# Reading an antibody interface on the XerS core-binding domain

We start with an antibody Fv modelled against the core-binding domain of the tyrosine recombinase XerS from Lactococcus lactis subsp. cremoris. Its heavy chain lies against the target's helices, while its light chain reaches toward an arginine-bearing loop. Every effect on binding described here, like every structure, comes from computation rather than from measurement at the bench.

The starting design: VH: QITLKESGPTLVKPTQTLTLTCTVSGFDVADSEINWIRQPPGKALEWLGVIYVLILTDYNAAFMSRLTITKDNSKNQVVLTMNNMDPVDTATYYCARDSEDVDIAYFAYWGQGTLVTVSS VL: DIQMTQSPSSLSASVGDRVTITCKASQDIQDDLAWYQQKPGKAPKLLIYDASTRATGVPDRFSGSGYGTDFTFTISSLQPEDIATYFCQQLDIQPATFGQGTKLEIK

The target: VMPPYVLEYYQSKLTIPYSLNTLYEYLKEYERFFSWLVDSGVADVDKITDVSLSVLENLTKRDLESFILYLRERPRLNTHSTRYGVSQTTINRTLSALSSLYKYLT

In silico complex, binder last:
Amino acid sequence: VMPPYVLEYYQSKLTIPYSLNTLYEYLKEYERFFSWLVDSGVADVDKITDVSLSVLENLTKRDLESFILYLRERPRLNTHSTRYGVSQTTINRTLSALSSLYKYLT
Amino acid sequence: QITLKESGPTLVKPTQTLTLTCTVSGFDVADSEINWIRQPPGKALEWLGVIYVLILTDYNAAFMSRLTITKDNSKNQVVLTMNNMDPVDTATYYCARDSEDVDIAYFAYWGQGTLVTVSS
Amino acid sequence: DIQMTQSPSSLSASVGDRVTITCKASQDIQDDLAWYQQKPGKAPKLLIYDASTRATGVPDRFSGSGYGTDFTFTISSLQPEDIATYFCQQLDIQPATFGQGTKLEIK
């Protein structure tokens, strides 16, 4: 379950021609991002749903760089690969999803 | 019709700083990642770096000490700056964008390229 | 860095021939591999991505296959306009790295 403004964003995208597969992939990226905000302490809350809009407004370039580093250091999930961290494609998709969300919120 | 075009000097002396501009049209540079790739004459392509949609950058470690990539959203431009040029940096320089569908970091759109010669 | 090794480095073939080029990655890149065509003085043109998916507008005679470290690019029936250098590229782990290329000529 996501913060209310993410649900609002999702609903707004359903009303225009937009790839449903892209939107589902973006939601996976948002879950990962908000989980990191909570787990890292950048958002001083216990639950993803409690991350305020001001947390997003106040994120710095350094915060985003830390998130990207986190993605690169994560063990890969559900993979037959011995590779460490998420793929470059996943990083690109994550940043596109965040950019889309930020554009909606501003 | 997505286009990219590199512009800048074609001749640079050793130790000088190269500045190249990628001017894009058919899309908003603010919503896209732009990569710089070069090809020395007769050699393999080399990826230099990328500037992402949130102005984050990643650079090839081999060049990162002398490489800067910046964006100017109002001009729809991306700028490559590469310090301390050497004759081995002679290459055709390209800017490139990935696919519109955002799923894959492959280079679907390329500029025509610009040859930069580094010599005395 | 992931090294991409292409084979052969050059190839002569006749119109109508089946042409096969291989690319080997130094470590597992799953299917995150692209193939490009480059004609002299021109930028590369994307032909294949995700190892086997043709880019829009690319003729059916071009195909790719592979997973992990070993990849194959095939032109099923060589045409005169296919004279070019062909490159593979891995996209999975930065930095993006390219094969040295295979120069294809007509006998």

Numbering runs sequentially along each chain rather than following an antibody scheme. In CDR-H2, heavy-chain Y52, V53, L54 and L56 cover a largely hydrophobic patch around target L64, L95, L98 and S99. Salt bridges join heavy-chain D31 to target K103, heavy-chain D58 to target R72, and light-chain D92 to target R76 and R83. This design is our first lead, and each mutant is built on the current lead and compared with it.

## Mutant 1

With heavy-chain A105->T in place, the target is predicted to be engaged about as well as by the starting design. In CDR-H3, the alanine only grazes target Q88, T89 and N92, whereas threonine rests against the last two and hydrogen bonds to T89. The added contact brings no clear benefit, so we keep alanine.

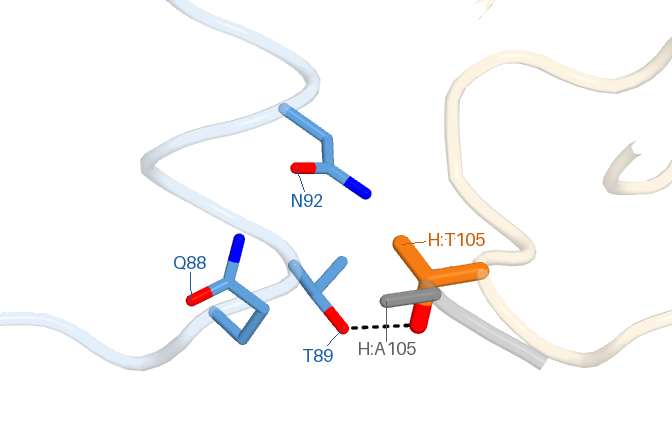
Heavy-chain A105->T beside target Q88, T89 and N92, with the old side chain gray, the new one orange and the target's residues blue. Only one of the repeated predictions is pictured each time, with dashes for its possible hydrogen bonds; the text goes by what most predictions agree on, which may be fewer bonds.

## Mutant 2

The binder is altered by heavy-chain I104->N, and its predicted grip stays much as it was. Isoleucine hardly reaches target T89, while asparagine lies against it and makes a backbone hydrogen bond to target N92. Such a bond may simply replace one with water. The current lead stands.

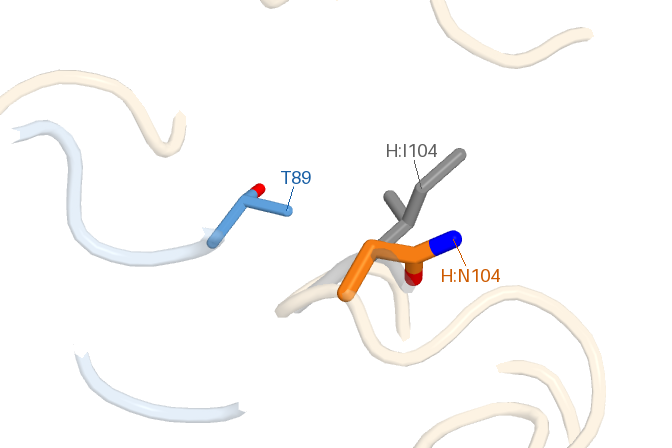
Heavy-chain I104->N beside target T89.

## Mutant 3

After heavy-chain E33->Y/I55->E, the modelled interface is plausibly as stable as before. In CDR-H1, the glutamate only skims target N92 and S96, but tyrosine hydrogen bonds to both. Heavy-chain position 55 remains at the fringe of target K61. The substitutions could be individually neutral or could offset each other, and we keep neither.

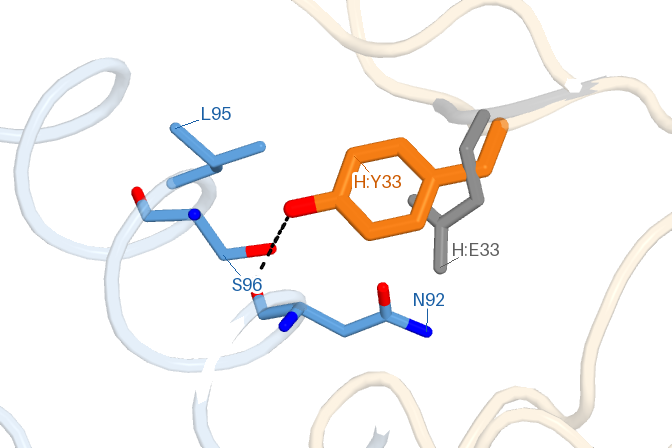
Heavy-chain E33->Y with target N92, L95 and S96.

## Mutant 4

The mutant is heavy-chain E33->H, and predicted binding is greatly enhanced. Where glutamate made little contact, histidine sits against target N92 and hydrogen bonds to its backbone and to target S96. Heavy-chain D98 also gains a hydrogen bond to target N92.

A compact polar ring seems to suit this helix face. Tyrosine makes similar contacts without a gain, though, so either its bulk or its companion substitution may matter. This mutant becomes the current lead.

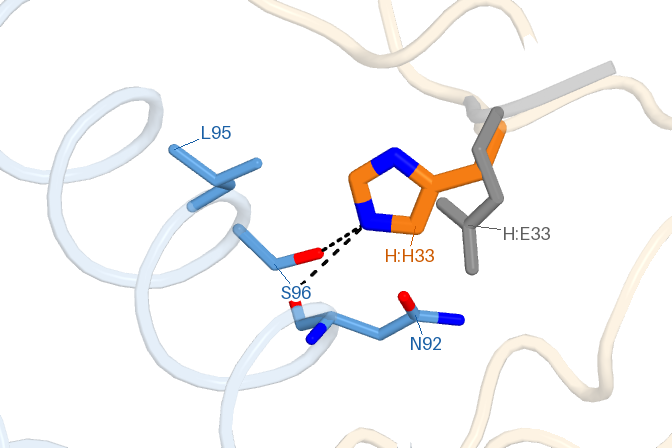
Heavy-chain E33->H with target N92, L95 and S96.

## Mutant 5

With heavy-chain V102->P/light-chain D32->N, the target is expected to be held less well than by the current lead. Proline meets target T22 and Y26 but loses valine's backbone hydrogen bond to target R93. The asparagine trades a salt bridge with target R83 for a hydrogen bond to target T89. Heavy-chain H33 also loses its hold on target N92. Any of these losses could contribute, and we drop the pair.

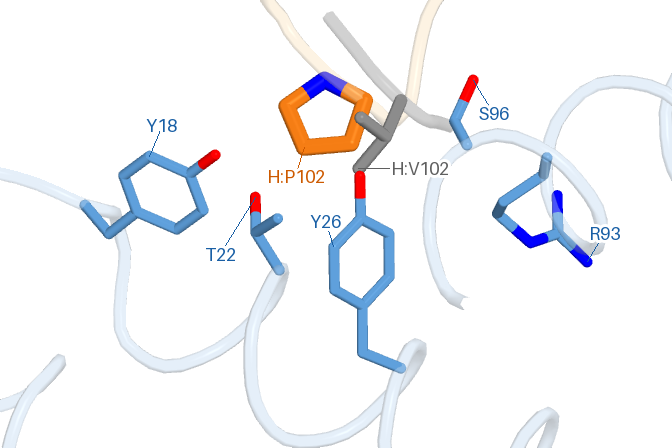
Heavy-chain V102->P among target Y18, T22, Y26, R93 and S96.

## Mutant 6

We alter the binder by heavy-chain L54->F/D103->G and light-chain Q30->D/Q94->L, and its predicted grip tightens. In the current lead, heavy-chain L54 rests only on target S99, while phenylalanine also reaches target L64, L98 and Y102. Light-chain D30 replaces a hydrogen bond to target R83 with salt bridges to target R76 and R83.

Light-chain L94 stays against target Q88 but gives up glutamine's hydrogen bonds, and heavy-chain position 103 remains peripheral. Fuller hydrophobic coverage and better charge pairing are likely explanations, although no substitution is isolated. All four carry forward.

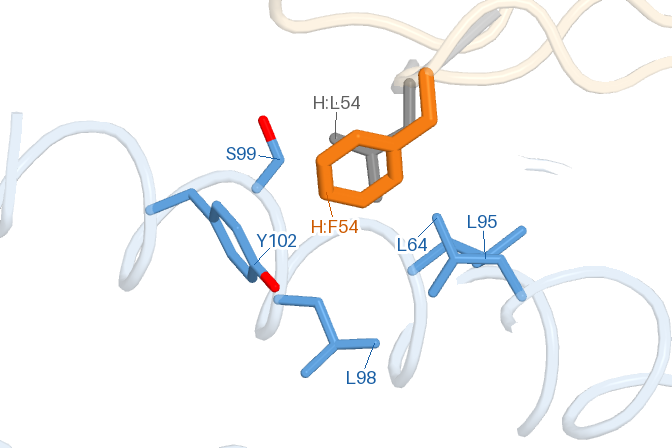
Heavy-chain L54->F with target L64, L95, L98, S99 and Y102.

## Mutant 7

After heavy-chain D31->V, the interface is predicted to be less stable. Aspartate forms a salt bridge with target K103, whereas valine merely brushes target S99. Light-chain D30 also loses its bridge to target R83. Lost charge pairing may be the cost here, and the aspartate stays.

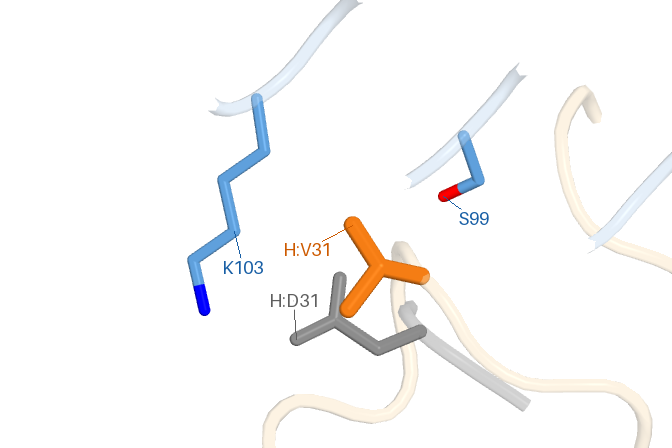
Heavy-chain D31->V near target S99 and K103.

## Mutant 8

Now take heavy-chain V102->L/light-chain D92->E, where computed binding is roughly preserved. The valine had only a glancing contact with target T22, and leucine finds no lasting partner. Glutamate retains the salt bridges to target R76 and R83 and adds packing against target R83 and S87. Either acid appears to serve, and the current lead is unchanged.

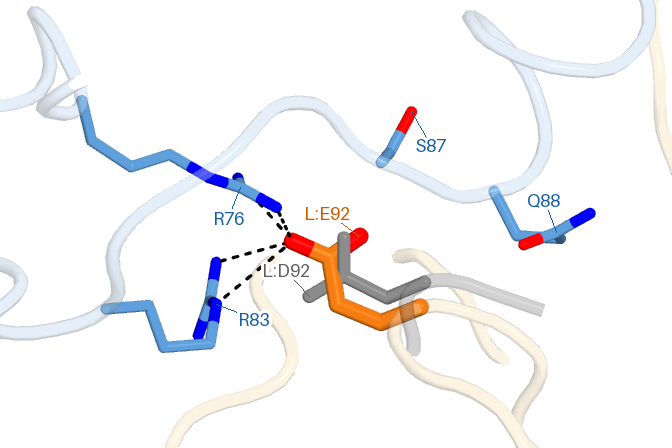
Light-chain D92->E with target R76, R83, S87 and Q88.

## Mutant 9

With light-chain D32->L in place, the target is predicted to be engaged slightly better than by the current lead. Both side chains only skirt target S87 and T89, so their own contacts do not explain it. Heavy-chain Y106 now settles against target T89, which suggests an indirect effect. We carry the leucine forward.

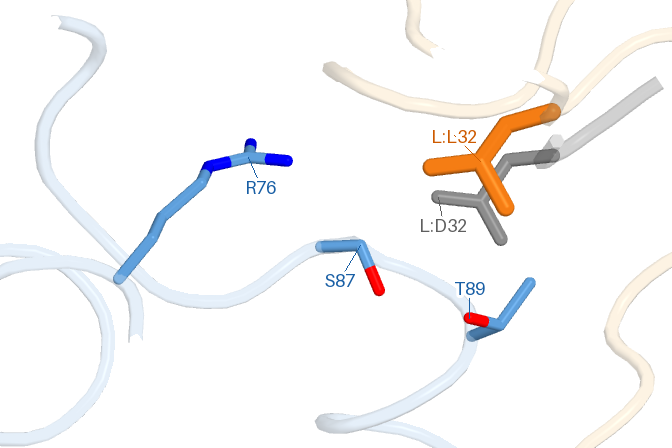
Light-chain D32->L near target R76, S87 and T89.

## Mutant 10

The binder is again altered by heavy-chain D31->V, now alongside light-chain L32, and its modelled grip is about unchanged. The salt bridge to target K103 disappears as before. This time, however, light-chain D28, D30 and Y67 gain contacts with target S81, T79 and H80, respectively, which may compensate. The value of that bridge seems to depend on context, and we retain aspartate.

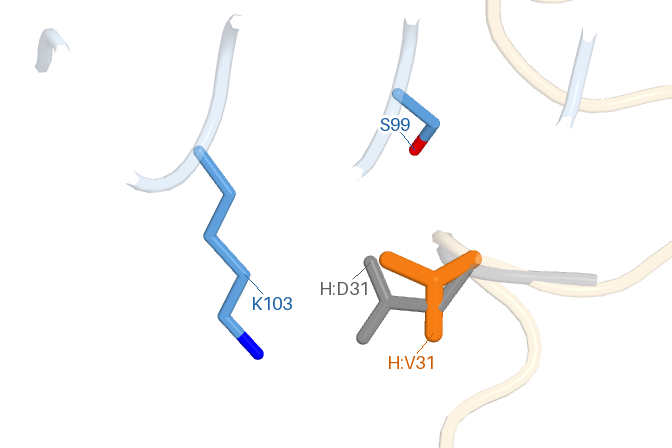
Heavy-chain D31->V beside target S99 and K103.

## Mutant 11

After heavy-chain V53->W/light-chain D92->Y, the computed interface is far less stable. Tryptophan extends valine's contacts with target L95 and S99 to target L98 and Y102, but heavy-chain F54 loses target L98 and heavy-chain H33 loses target N92. Tyrosine offers target R76 and R83 hydrogen bonds in place of salt bridges.

Notice that both new side chains touch more of the target. Crowded neighbours, lost charge or both probably outweigh that, and neither is kept.

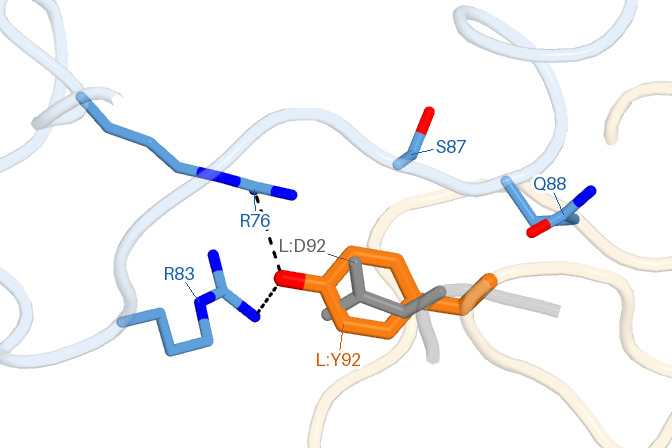
Light-chain D92->Y with target R76, R83, S87 and Q88.

## Mutant 12

This mutant combines heavy-chain F54->Y/I55->Y/D58->E with light-chain I93->E, and predicted binding is sharply diminished. Heavy-chain Y54 hydrogen bonds to the backbone of target L98 and S99 but loses phenylalanine's contact with target Y102, and heavy-chain L56 comes off target L95.

Heavy-chain E58 keeps the bridge to target R72, while heavy-chain Y55 and light-chain E93 make only marginal contact. A hydroxyl in the hydrophobic patch may be costly, but we cannot separate four substitutions. The current lead stays.

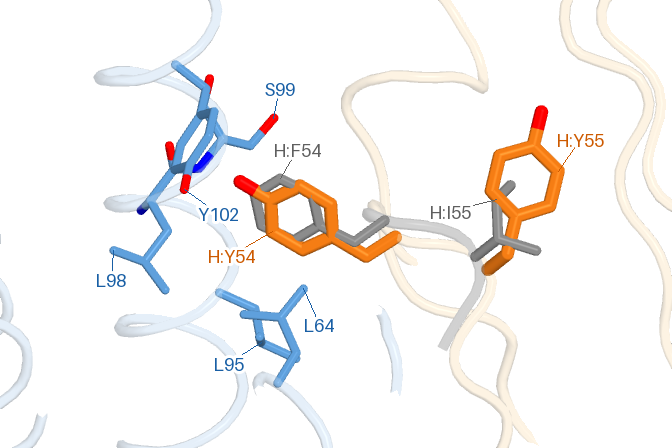
Heavy-chain F54->Y/I55->Y with target L64, L95, L98, S99 and Y102.

## Mutant 13

With heavy-chain I55->D/I104->G, the target is expected to be held slightly better than by the current lead. Where isoleucine scarcely met target K61, aspartate makes a backbone hydrogen bond to it, and its charge may suit the nearby lysine. Heavy-chain position 104 has no steady contact before or after. We cannot divide the credit, and both carry forward.

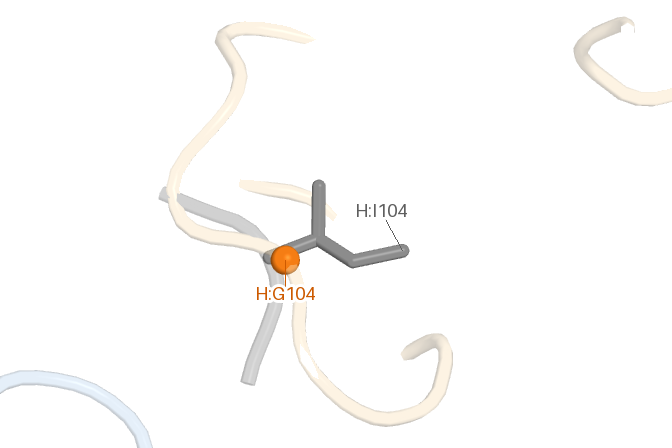
Heavy-chain I104->G, with no target residue close enough to be drawn.

## Mutant 14

We alter the binder by heavy-chain Y52->E/V102->D, and its predicted grip loosens greatly. Glutamate still touches target L95 but lacks tyrosine's hydrogen bond to target Q88. Aspartate exchanges valine's packing against target T22 and E25 for a backbone hydrogen bond to target R93. Replacing an aromatic ring with a charge beside a leucine is a plausible penalty, though the aspartate may share responsibility. We keep neither.

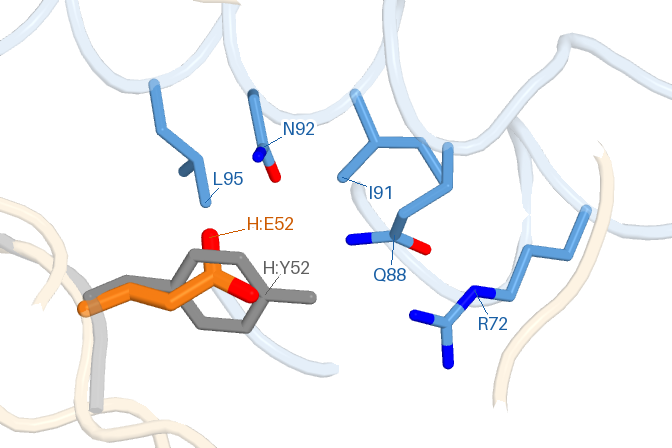
Heavy-chain Y52->E among target R72, Q88, I91, N92 and L95.

## Mutant 15

After heavy-chain V102->S/G103->N, the modelled interface is plausibly as stable as before. Serine gives up valine's contacts with target T22 and E25, while asparagine engages target Y26 and R93 where glycine did little. CDR-H3 seems to swap one set of contacts for another, and the current lead stands.

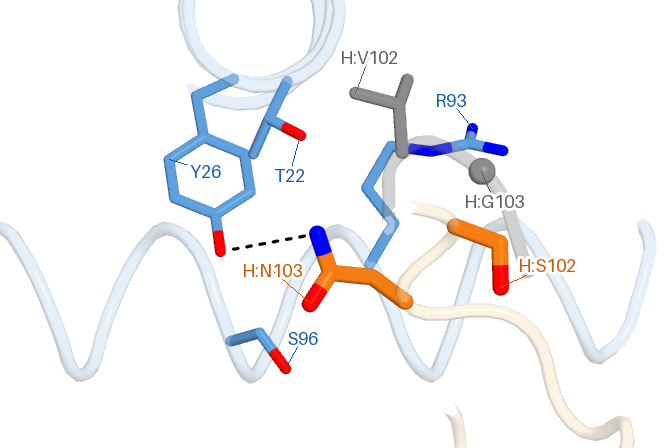
Heavy-chain V102->S/G103->N with target T22, Y26, R93 and S96, the old binder laid onto the new pose.

## Mutant 16

The mutant is heavy-chain V102->Y, and predicted binding is essentially preserved. The ring lies against target Y26 and S96 instead of target T22 and E25, while heavy-chain A105 loses target T89 and N92. A large side chain apparently fits without a net gain, so valine stays.

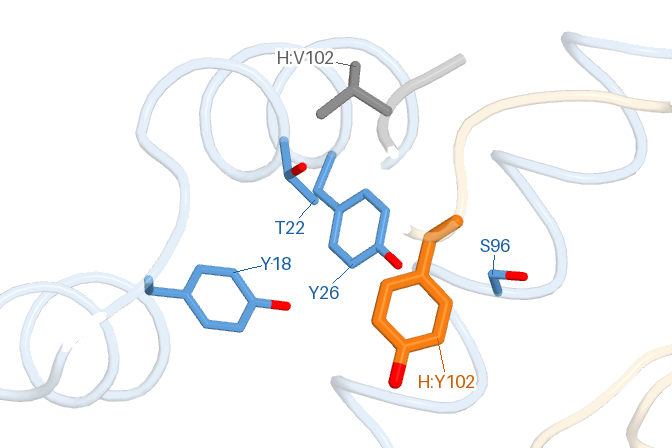
Heavy-chain V102->Y with target Y18, T22, Y26 and S96, the old binder overlaid on the new pose.

## Mutant 17

With heavy-chain V102->T in place, the target is predicted to be engaged about as well as by the current lead. Threonine resembles valine in shape, yet makes no consistent target contact. This suggests that valine's packing against target T22 and E25 contributes little. We leave the current lead as it is.

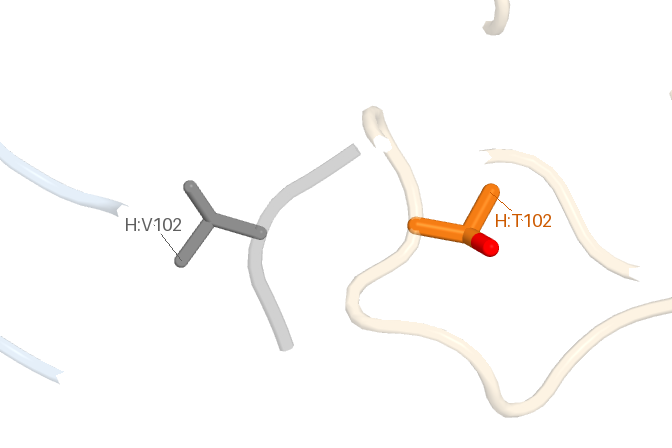
Heavy-chain V102->T, the old binder laid onto the new pose, with no target residue near enough to be drawn.

## Mutant 18

The binder is altered by heavy-chain Y52->S/light-chain L91->H, and its computed grip becomes far looser. Serine loses the hydrogen bond to target Q88 and most of the contact with target L95. Histidine hydrogen bonds to target T89, where leucine had packed. Both mutants that remove heavy-chain Y52 fare badly, which points to that tyrosine, although each carries a second substitution. We drop the pair.

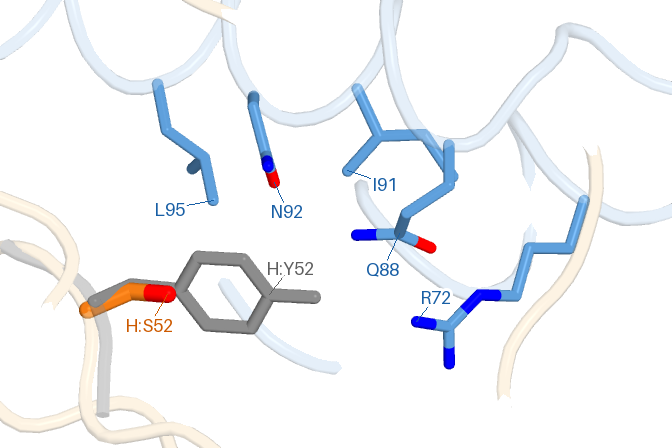
Heavy-chain Y52->S among target R72, Q88, I91, N92 and L95.

## What this target wants from a binder

The best design overall is mutant 13, which is predicted to bind far better than the start and has a confidently modelled interface. It carries heavy-chain E33->H/L54->F/I55->D/D103->G/I104->G and light-chain Q30->D/D32->L/Q94->L.

Its sequence: VH: QITLKESGPTLVKPTQTLTLTCTVSGFDVADSHINWIRQPPGKALEWLGVIYVFDLTDYNAAFMSRLTITKDNSKNQVVLTMNNMDPVDTATYYCARDSEDVGGAYFAYWGQGTLVTVSS VL: DIQMTQSPSSLSASVGDRVTITCKASQDIDDLLAWYQQKPGKAPKLLIYDASTRATGVPDRFSGSGYGTDFTFTISSLQPEDIATYFCQQLDILPATFGQGTKLEIK

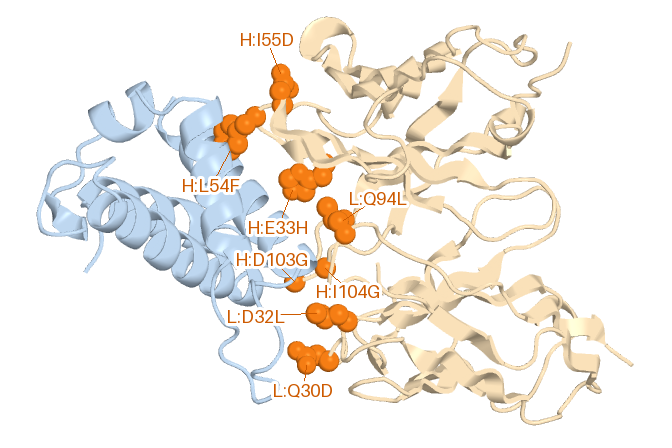
The whole final complex, with the target pale blue, the binder pale orange and the side chains that differ from the start as orange spheres.

On the helices, the predictions favor histidine at heavy-chain position 33, facing target N92 and S96, which is the one large gain traced to a single substitution. Beside it, they favor aromatic and aliphatic cover for the patch around target L64, L95 and L98, supplied by heavy-chain Y52, V53, F54 and L56.

Around that core, they favor acids opposite the target's basic residues: light-chain D30 and an aspartate or glutamate at light-chain position 92 for the loop bearing target R76 and R83, and heavy-chain D58 for target R72. Heavy-chain D31, opposite target K103, helps in one background and is dispensable in another. Heavy-chain positions 102 to 105 accept a range of side chains, and extra contacts there bring little.

What to avoid comes mostly from combined substitutions, so it is less certain. The predictions argue against removing heavy-chain Y52, enlarging heavy-chain V53 to tryptophan, adding a hydroxyl to heavy-chain F54, placing proline or aspartate at heavy-chain position 102, and giving up the charge at light-chain position 92.